An aspartate stands out on this target: it sits in a loop, just ahead of a phenylalanine and a proline, and offers a negative charge beside a largely greasy surface. The target is a helix-turn-helix domain-containing protein from Streptosporangiales, and the stretch shown may be one domain of it. The binder is an antibody Fv, with a heavy chain (HC) and a light chain (LC).

Target sequence: MKAGLSLAEIQRLPAVVDLVTAGQALGLGRTKTYALARTGDFPCRLIRVGKSYLVPTAELLSLLGLPPAGAPREPCDRPDTSAGPAAKE

Starting binder: VH: QVQLVQSGPEVKKPGASVKVSCKASGYTFTDFYISWVRQAPGQGLEWLGWIDTDSGETNYAQKFQGRVTMTTDTSTSTASMELRSLRSDDTAVYYCARFLLLPVRGLPRPIATWINPWGQGTLVTVSS VL: DIQMTQSPVSLSASVGDRVTITCRASQSIGNLLNWYQQKPGRAPKLLIYYATNLATGGPSRFSGRGSETEFSLTISSLQPEDFATYYCQQLYNSPFTFGQGTKLEIK

Computed backbone of the complex, before any changes:
């Protein structure tokens, strides 16, 4: 229930993230995140790589109702290089 | 394994109250909400409300506001639902079900995830 | 409240048939829709979550599609154990309402 990643931070995540980062995106603490993963109750698909779990960021965005990372820009809109929106925050 | 086990069937007269209990095991009780759902004989599923097992905060469907009270006992990992002023149309199987509610920062409302497992159901019969 | 409307209300089909059940929401709910299977005398069982994801251990013949207001559940080749009642439920906003159900019977 406590503070986690903001929506802006979630939309800037890399294509895959580790389990703890995925938990933060969903408003979960570290302990709750591991407990959910252990019982098979984590709300997103987990990909096992070696000893670690990875979560596709696309799955996090889908669960949250957010557009996919790198969604197409508005057709008529070009980024203003002097005010780059990604530089905010 | 994750389980929700409910109390046994009840027979009540109109005007009485009933309390159905739901004991959780196999997971950390305060990590999930408990929702209550009922199903009248031959009918569909009707949502009654949820309780945050950590804070005790509740959310009741408007239809049941004023007649339903949901509580938890974290020392026994047990959720309970009390329905008062029973009527014959309250005859139903009452289910508890676990769900995860994600309070994501910046969203206008929490995101409910899947709802599982469900308890086995408790038949409450209200007859005169 | 968000109203969920299922169709058909009941359906007769033979083993091996392809069956599709639909669910319509009274407003956009994104992908926040679950499907449940319920056999007589049993609690509902989660089958599909978030419109398209098969619950762990669910048979691969079940699939879900849709978003926003229109959703469907498809069984690609009906088996004897699939005769049950199916419910959709929206998880977008409380109260988390259910569709009225679709009863699937053997022809």
């Amino acid at each position: 229930m406590k503070a986690g990643l903001s929506l802006a931070e979630i939309q800037r995540l890399p294509a895959v993230v580790d389990l703890v980062t995925a938990g933060q995106a969903l408003g979960l603490g570290r302990t709750k995140t591991y407990a959910l993963a252990r019982t098979g109750d984590f709300p997103c698909r987990l990909i096992r790589v070696g000893k670690s779990y990875l979560v596709p960021t696309a799955e996090l965005l889908s669960l949250l109702g957010l557009p996919p990372a790198g969604a197409p820009r508005e057709p008529c809109d070009r980024p203003d290089t002097s005010a780059g929106p990604a530089a905010k925050e | 394994q994750v389980q929700l086990v409910q109390s046994g069937p009840e027979v009540k007269k109109p005007g009485a109250s009933v309390k159905v209990s739901c004991k959780a095991s196999g997971y950390t009780f305060t990590d999930f909400y408990i929702s209550w759902v009922r199903q009248a004989p031959g009918q569909g599923l009707e949502w009654l409300g949820w309780i945050d097992t950590d804070s005790g905060e509740t959310n009741y469907a408007q239809k049941f506001q004023g007649r339903v009270t949901m509580t938890t006992d974290t020392s026994t990992s047990t959720a309970s639902m009390e329905l008062r002023s029973l009527r014959s149309d309250d005859t139903a199987v009452y289910y508890c079900a676990r769900f995860l509610l994600l309070p994501v920062r910046g969203l206008p409302r929490p995101i409910a995830t899947w709802i599982n497992p469900w308890g086995q159901g408790t038949l409450v019969t209200v007859s005169s | 409240d968000i109203q969920m409307t299922q169709s058909p209300v009941s359906l007769s089909a033979s083993v091996g048939d392809r069956v599709t059940i639909t669910c319509r929401a009274s407003q956009s709910i994104g992908n926040l829709l679950n499907w449940y299977q319920q056999k007589p005398g049993r609690a509902p069982k989660l089958l599909i979550y978030y419109a398209t994801n098969l619950a762990t251990g669910g048979p691969s013949r079940f699939s879900g599609r849709g978003s926003e207001t229109e959703f469907s559940l498809t069984i690609s080749s009906l088996q004897p154990e699939d005769f049950a009642t199916y419910y959709c439920q929206q998880l977008y906003n409380s109260p988390f309402t259910f569709g009225q159900g679709t009863k699937l019977e053997i022809k």

Structures and outcomes alike are computed, not measured; each verdict is a prediction, resting on how a model rates the interface. Numbering runs sequentially along each chain.

The aspartate is Asp41, next to Phe42 and Pro43. Around it lie the target's Leu26, Leu28, Leu36, Leu63 and Leu64, with Lys32 and Arg45 adding positive charge. In the starting model, HC Arg98 forms a salt bridge with Asp41, while HC Leu100, Leu102 and Val104 cover the leucines. HC Arg105 reaches the loop at Gly4, and LC Tyr50 rests on Leu63. Each design below changes the template, meaning the best design so far, and replaces it only if predicted to be better.

The first design carries HC Ile111→Leu/LC Tyr49→Arg. In the template, HC Ile111, in CDR-H3, grazes the target's Leu63 and Leu64, and LC Tyr49, a framework residue, brushes Pro43. All told, the Ile111→Leu/Tyr49→Arg variant is predicted to bind the target more strongly. Leu111 touches the same leucines as lightly as before, while Arg49 now lies firmly against Pro43. LC Thr56 also gains a side-chain hydrogen bond to the backbone of Gly40, though HC Leu100 leaves Pro43. Arginine's positive charge probably suits a loop holding Asp41, but the two mutations are not separated. Both enter the template.

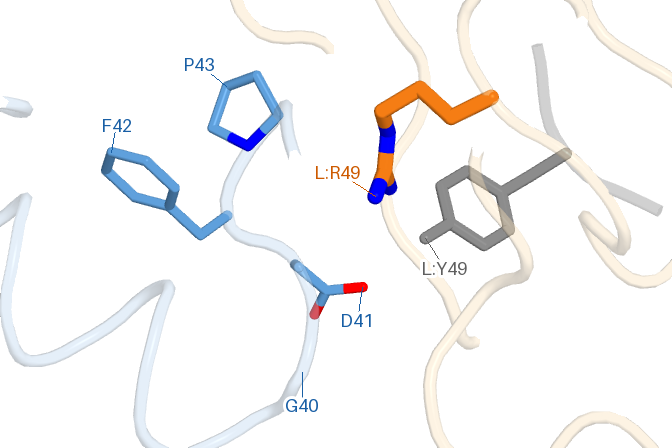
LC Tyr49→Arg in close-up, with the old side chain gray, the new one orange, and the target's Gly40, Asp41, Phe42 and Pro43 blue. Each close-up shows one of several predicted models, with close polar atoms joined by dashes; some don't hold up in repeat predictions, and the text doesn't count them.

The next design pairs HC Leu102→Trp with LC Asn31→Arg. HC Leu102, in CDR-H3, nestles against Leu26, Leu28 and Pro43; LC Asn31, in CDR-L1, hydrogen-bonds to the backbone of Ser62. Entry — Leu102→Trp/Asn31→Arg, binder against the target: a predicted regression from the template. Yet Trp102 keeps all three neighbors and adds a hydrogen bond to the backbone of Leu26, and Arg31 gains a salt bridge with Glu59. The binder shifts on the target and HC Arg105 loses its packing against Gly4, but the contacts do not really explain the result. The template stands.

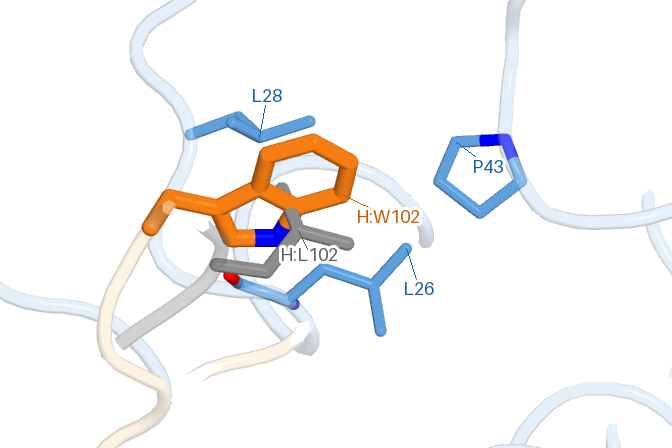
HC Leu102→Trp in close-up, beside the target's Leu26, Leu28 and Pro43.

Now a single mutation, HC Leu107→Ala, in CDR-H3. The leucine only skims the target's Leu64. Here is the call for Leu107→Ala: predicted binding is flat. Ala107 is just as lightly placed, now against Leu7. A side chain with so little contact probably has little to lose when it is trimmed. The template does not change.

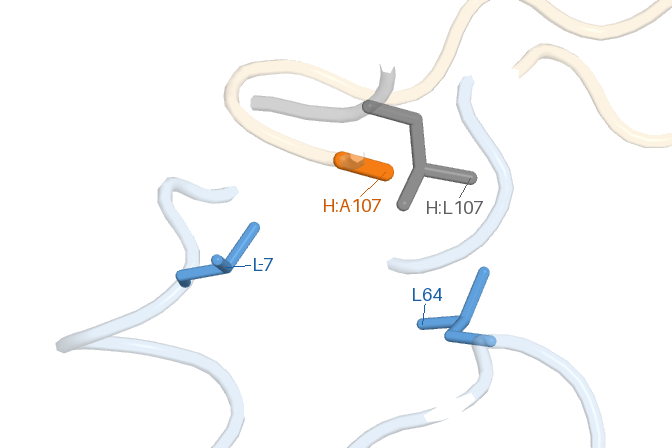
HC Leu107→Ala in close-up, with the target's Leu7 and Leu64.

Position 102 returns with HC Leu102→Tyr, alone this time. The leucine it replaces still covers Leu26, Leu28 and Pro43. All told, the Leu102→Tyr variant is predicted to bind the target more weakly. Tyr102 holds on to Leu28 only, and LC Arg49 drops away from Pro43. Tyrosine is bulkier and more polar than leucine, which likely makes it a poorer match for this greasy patch. The template stays put.

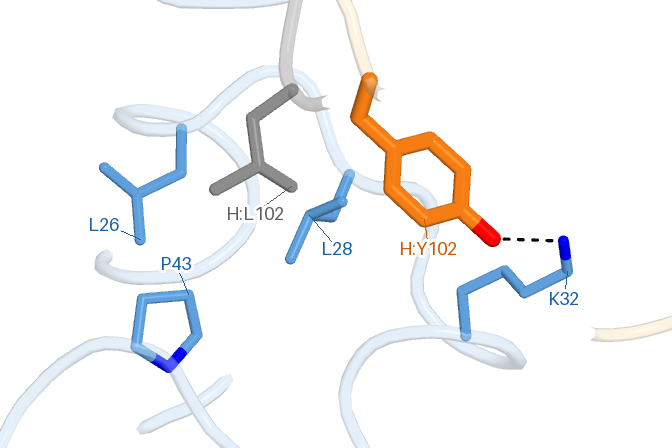
HC Leu102→Tyr in close-up, near the target's Leu26, Leu28, Lys32 and Pro43.

Two mutations follow: HC Leu111→Pro/LC Tyr92→Asn. Leu111 lightly touches Leu63 and Leu64, whereas LC Tyr92, in CDR-L3, has no lasting contact with the target. Entry — Leu111→Pro/Tyr92→Asn, binder against the target: a predicted step back from the template. Pro111 loses its hold on the leucines, and Asn92 is as detached as the tyrosine was. Proline's rigid, shorter side chain may be unable to reach where leucine does, though the pair leaves the blame open. Neither mutation is kept.

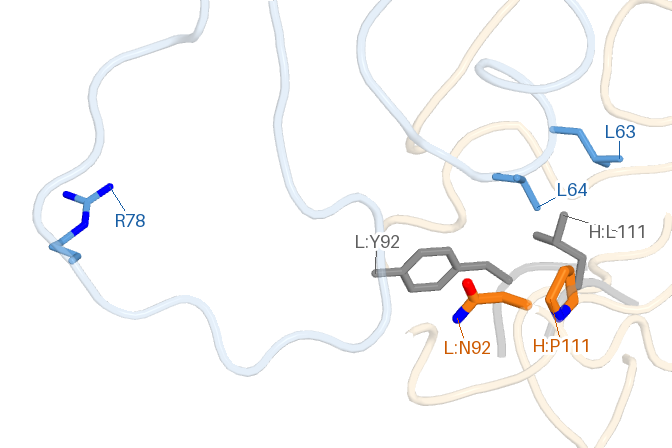
HC Leu111→Pro and LC Tyr92→Asn in close-up, with the target's Leu63, Leu64 and Arg78.

The next design holds HC Leu107→Ile/HC Ile115→Trp, both in CDR-H3. Leu107 skims Leu64, and Ile115 lies against Asp41. Here is the call for Leu107→Ile/Ile115→Trp: predicted binding is down. Ile107 actually settles onto Leu7 and Leu64, but Trp115 makes no steady contact, and the binder shifts. HC Phe32 and HC Trp114 pick up contacts with Asp41, while LC Thr56 lets go of Gly40. With gains and losses mixed, the contacts give no clear reason. The template is unchanged.

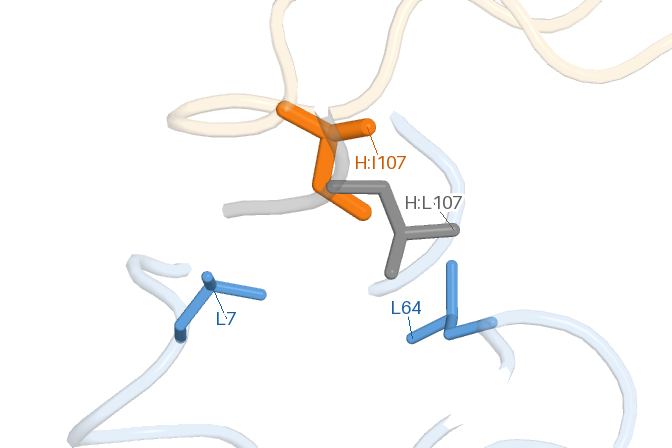
HC Leu107→Ile in close-up, the old binder laid onto the new pose, with the target's Leu7 and Leu64.

HC Asp31→Met/HC Leu102→Val comes next. Asp31, in CDR-H1, packs against Lys32 and hydrogen-bonds to it through its own backbone; Leu102 covers Leu26, Leu28 and Pro43. All told, the Asp31→Met/Leu102→Val variant is predicted to bind the target more weakly. Met31 still leans on Lys32 but without the hydrogen bond, and Val102 reaches only Leu26. The binder shifts, and LC Arg49 and Thr56 lose their contacts with Pro43 and Gly40. Valine is smaller than leucine and probably covers less of the patch, though Met31 may share the cost. The template stays as it is.

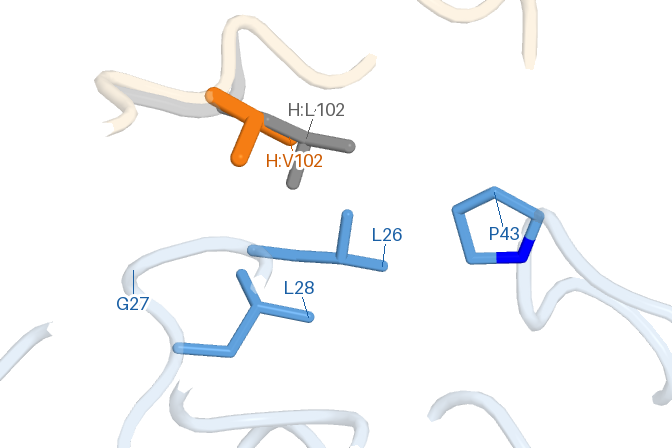
HC Leu102→Val in close-up, with the target's Leu26, Gly27, Leu28 and Pro43.

The next pair is HC Arg105→Tyr/LC Tyr50→Ile. Arg105, in CDR-H3, hydrogen-bonds to the backbone of Gly4 and lies along Gly4, Leu5 and Ser6; Tyr50, in CDR-L2, covers Pro43 and Leu63. Entry — Arg105→Tyr/Tyr50→Ile, binder against the target: a predicted regression from the template. Tyr105 merely grazes Gly4, Leu5 and Leu7, and Ile50 keeps Leu63 but not Pro43. The pose moves too. Losing arginine's hydrogen bond is a likely part of the cost, but the changes are not isolated. Both are dropped.

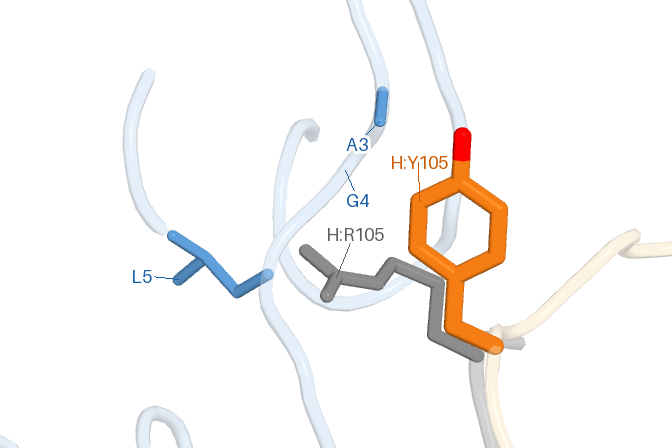
HC Arg105→Tyr in close-up, the old binder laid onto the new pose, with the target's Ala3, Gly4 and Leu5.

HC Leu107→Ala reappears, now joined by LC Asn31→Pro. Leu107 skims Leu64, and Asn31 hydrogen-bonds to the backbone of Ser62. Here is the call for Leu107→Ala/Asn31→Pro: predicted binding is up. Ala107 brushes Leu7, while Pro31 rests on Ser62 and Leu63. LC Asn53 gains a hydrogen bond to the backbone of Pro43, though a few contacts elsewhere go, including Leu102 on Leu26. Since Ala107 alone is flat on this same template, the gain probably comes from Pro31, whose nonpolar ring suits Leu63. Both mutations join the template.

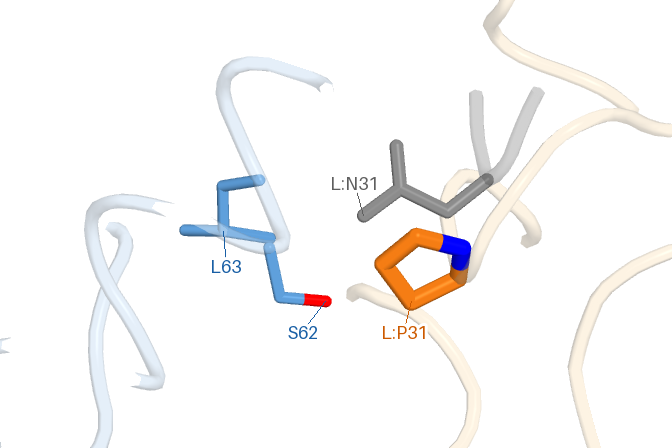
LC Asn31→Pro in close-up, beside the target's Ser62 and Leu63.

HC Leu101→Glu, in CDR-H3, swaps a greasy side chain for a charged one. Leu101 has no steady contact with the target. All told, the Leu101→Glu variant is predicted to bind the target more weakly. Glu101 makes no contact either, and LC Asn53 loses its hydrogen bond to Pro43. That lost bond is the only visible change, and it does not show how position 101 exerts its effect. The template holds.

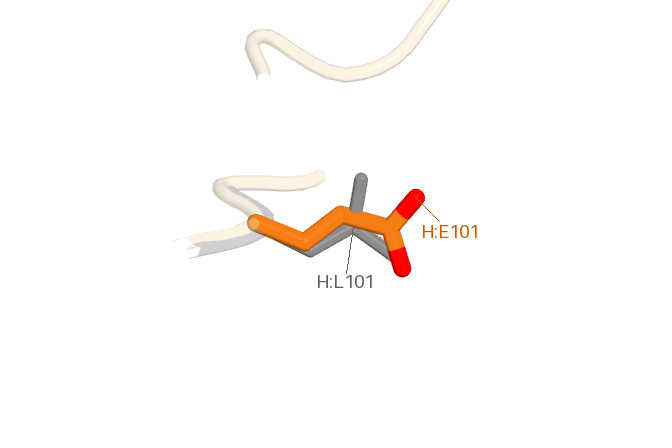
HC Leu101→Glu in close-up; no target residue is near enough to be drawn.

Next is HC Val104→Met/LC Tyr50→Gln. Val104, in CDR-H3, fits against Leu26 and Leu64, and Tyr50 covers Pro43 and Leu63. Entry — Val104→Met/Tyr50→Gln, binder against the target: a large predicted regression from the template. The model cannot place this variant reliably, so its new contacts are not worth reading. Exchanging an aromatic ring for polar glutamine beside Leu63 may contribute, as may the larger Met104; the pair cannot say which. The template remains.

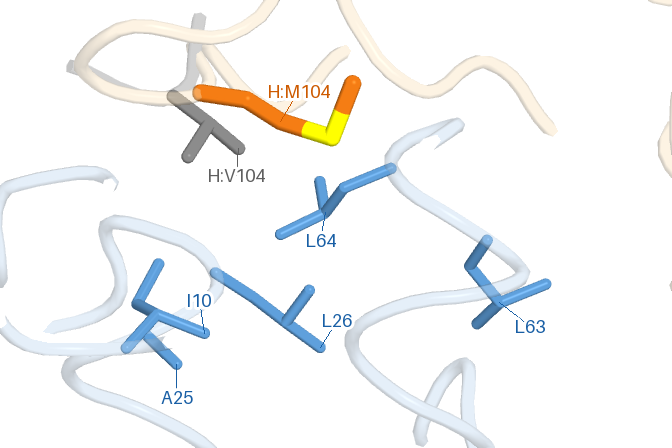
HC Val104→Met in close-up, laid onto the earlier design's pose, with the target's Ile10, Ala25, Leu26, Leu63 and Leu64.

The following design has HC Asp52→Asn/HC Pro103→Arg, in CDR-H2 and CDR-H3. Neither old residue makes steady contact with the target in this template. Here is the call for Asp52→Asn/Pro103→Arg: predicted binding is up. Asn52 remains clear of the target, and Arg103 only brushes Leu26 and Gly27. Such faint contacts do not account for the gain, nor do they divide it between the two. Both mutations are carried forward.

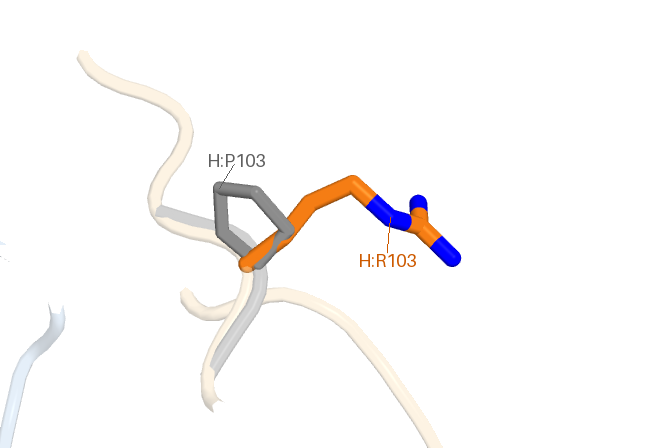
HC Pro103→Arg in close-up; no target residue is near enough to be drawn.

HC Pro108→Thr changes another CDR-H3 residue, one that has no steady contact with the target. All told, the Pro108→Thr variant is predicted to bind the target no differently. Thr108 stays out of contact as well, which fits a position that matters little to the interface. The template keeps its proline.

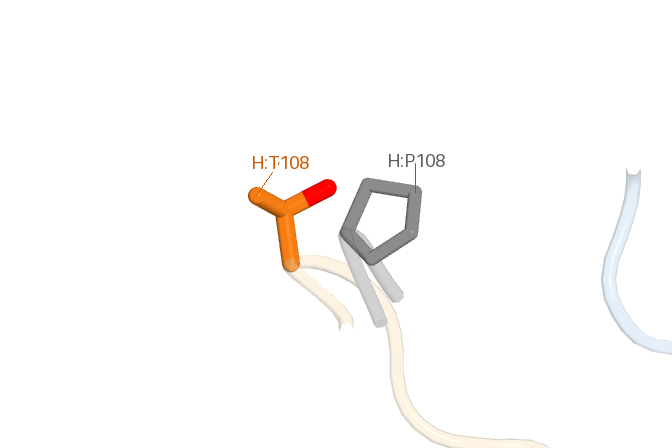
HC Pro108→Thr in close-up; no target residue is near enough to be drawn.

HC Phe32→Asn/LC Tyr50→Arg alters both chains. Phe32, in CDR-H1, covers Leu36, and Tyr50 lies on Pro43 and Leu63. Entry — Phe32→Asn/Tyr50→Arg, binder against the target: a large predicted drop from the template. Asn32 barely meets Leu36, and Arg50 keeps Leu63 but loses Pro43. The binder shifts: HC Arg98 gains a salt bridge with Asp41 as LC Arg49 loses its own, and LC Pro31 leaves Ser62 and Leu63. Replacing two aromatic rings with polar side chains likely weakens the greasy contacts. Neither mutation stays.

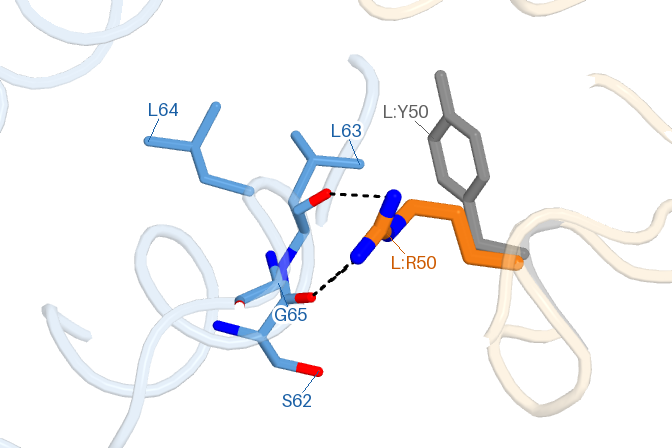
LC Tyr50→Arg in close-up, the old binder laid onto the new pose, with the target's Ser62, Leu63, Leu64 and Gly65.

HC Leu102→Asp tests a charge at position 102, where the leucine now rests on Leu28. Here is the call for Leu102→Asp: predicted binding is sharply down. Asp102 touches Gly27 and Leu28 and hydrogen-bonds to the backbone of Leu28, and HC Leu111 finds Leu26 and Pro43. LC Pro31, however, leaves Leu63. The new contacts evidently do not compensate, probably because a negative charge is poorly suited to a leucine-rich patch. The template retains Leu102.

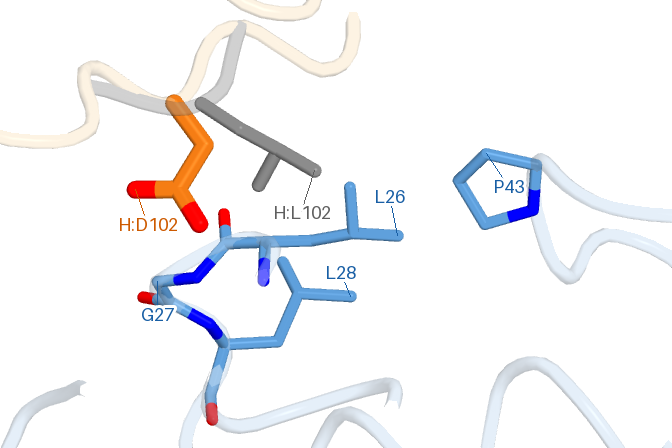
HC Leu102→Asp in close-up, with the target's Leu26, Gly27, Leu28 and Pro43.

HC Val104→Leu/LC Pro31→Thr revisits two positions. Val104 sits against Leu26 and Leu64; Pro31 rests on Ser62 and Leu63. All told, the Val104→Leu/Pro31→Thr variant is predicted to bind the target far more weakly. Leu104 keeps both of its neighbors, but Thr31 only grazes Ser62 and loses Leu63. Threonine's polar group may suit Leu63 less well than proline does, though a contribution from the larger Leu104 cannot be excluded. The template is unaltered.

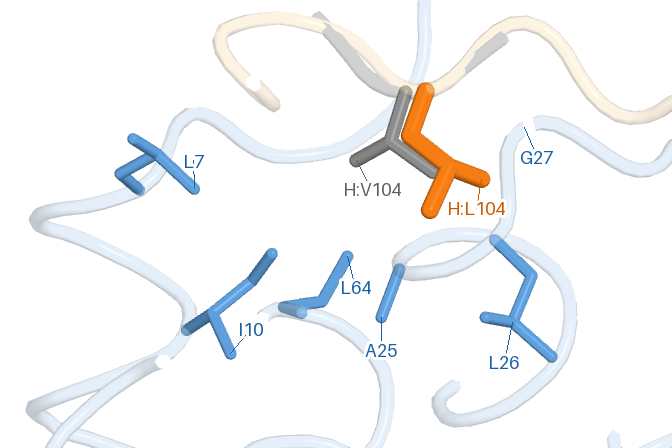
HC Val104→Leu in close-up, with the target's Leu7, Ile10, Ala25, Leu26, Gly27 and Leu64.

HC Ile115→Phe is a single mutation near the end of CDR-H3. Ile115 lies against Asp41. Entry — Ile115→Phe, binder against the target: a predicted improvement on the template. Phe115 itself loses steady contact, but its surroundings rearrange. HC Arg98 forms a salt bridge with Asp41 as LC Arg49 gives one up, HC Phe32 reaches Asp41, and HC Asp31 trades its backbone hydrogen bond for a salt bridge with Lys32. The benefit is therefore probably indirect, with the larger ring helping to resettle its neighbors. Phe115 enters the template.

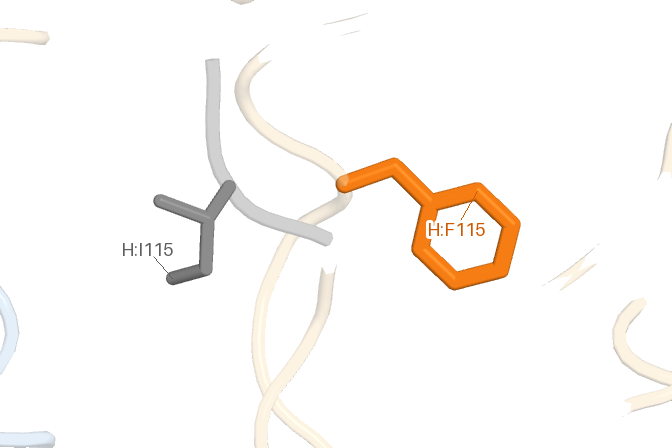
HC Ile115→Phe in close-up, the old binder laid onto the new pose; no target residue is near enough to be drawn.

HC Trp114→Lys/LC Thr52→Gln follows. Trp114, in CDR-H3, covers Asp41 and Pro43, while Thr52, in CDR-L2, has no steady contact with the target. Here is the call for Trp114→Lys/Thr52→Gln: predicted binding is sharply down. Lys114 still lies against Asp41 but loses Pro43, and Gln52 stays out of contact. The binder shifts, and the salt bridge between HC Asp31 and Lys32 disappears. Lysine can answer Asp41's charge but lacks the broad aromatic surface that covers Pro43, a likely part of the loss. The template is kept.

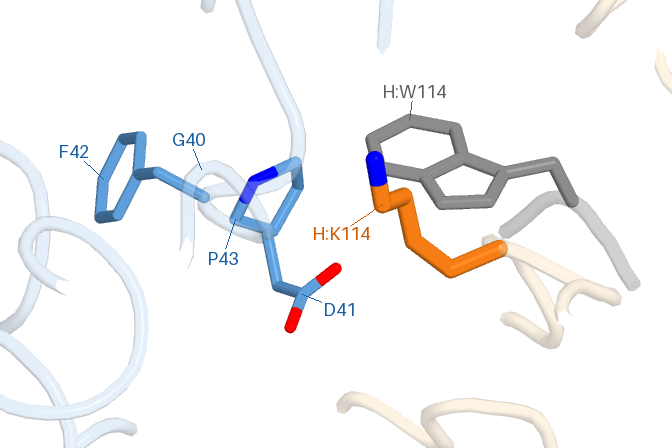
HC Trp114→Lys in close-up, with the target's Gly40, Asp41, Phe42 and Pro43.

The overall best is thus the Ile115→Phe design, predicted to bind far better than the starting binder. It combines HC Asp52→Asn, Pro103→Arg, Leu107→Ala, Ile111→Leu and Ile115→Phe with LC Asn31→Pro and Tyr49→Arg.

Final binder: VH: QVQLVQSGPEVKKPGASVKVSCKASGYTFTDFYISWVRQAPGQGLEWLGWINTDSGETNYAQKFQGRVTMTTDTSTSTASMELRSLRSDDTAVYYCARFLLLRVRGAPRPLATWFNPWGQGTLVTVSS VL: DIQMTQSPVSLSASVGDRVTITCRASQSIGPLLNWYQQKPGRAPKLLIRYATNLATGGPSRFSGRGSETEFSLTISSLQPEDFATYYCQQLYNSPFTFGQGTKLEIK

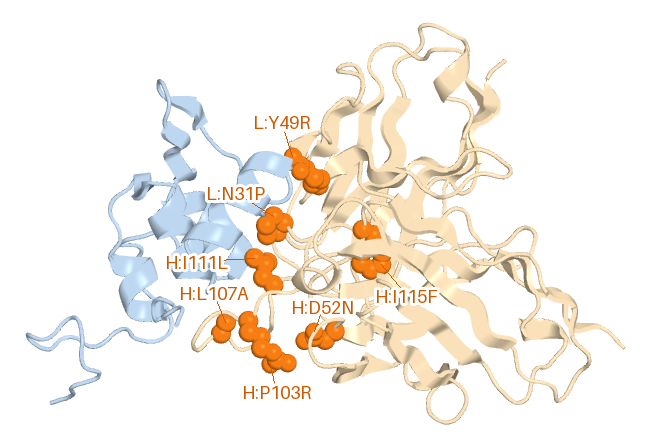
The whole final complex, target pale blue and binder pale orange, with the side chains that differ from the start shown as orange spheres.

What does this target want from a binder? Above all, the predictions favor greasy side chains of the right size over its leucines. HC 102 is the clearest case: leucine outranks tyrosine and aspartate in single swaps, and tryptophan and valine also fare worse, though alongside other mutations. At HC 104, valine is favored; designs with methionine or leucine there fall far behind, each with a second change that may share the blame.

Around Asp41 and Pro43, the predictions favor aromatic surface together with positive charge. That means keeping HC Trp114, HC Phe32 and LC Tyr50, with HC Arg98 and LC Arg49 close to the acid. Polar replacements at the three aromatic positions all appear in much weaker designs, but always in pairs, so their separate costs are unknown. HC Asp31 is worth keeping opposite Lys32, and HC Arg105 for its hydrogen bond to Gly4, with the same caution.

At LC 31, proline beside Ser62 and Leu63 is the best supported choice. HC 111 seems to prefer leucine to proline, while HC 107 tolerates a small alanine. Positions without direct contact still deserve care: phenylalanine helps at HC 115, glutamate hurts at HC 101, and threonine at HC 108 changes nothing. The predictions advise against putting a negative charge into the leucine patch, trading aromatic rings for polar groups around Pro43, or assuming that an extra hydrogen bond will repay a poorer fit.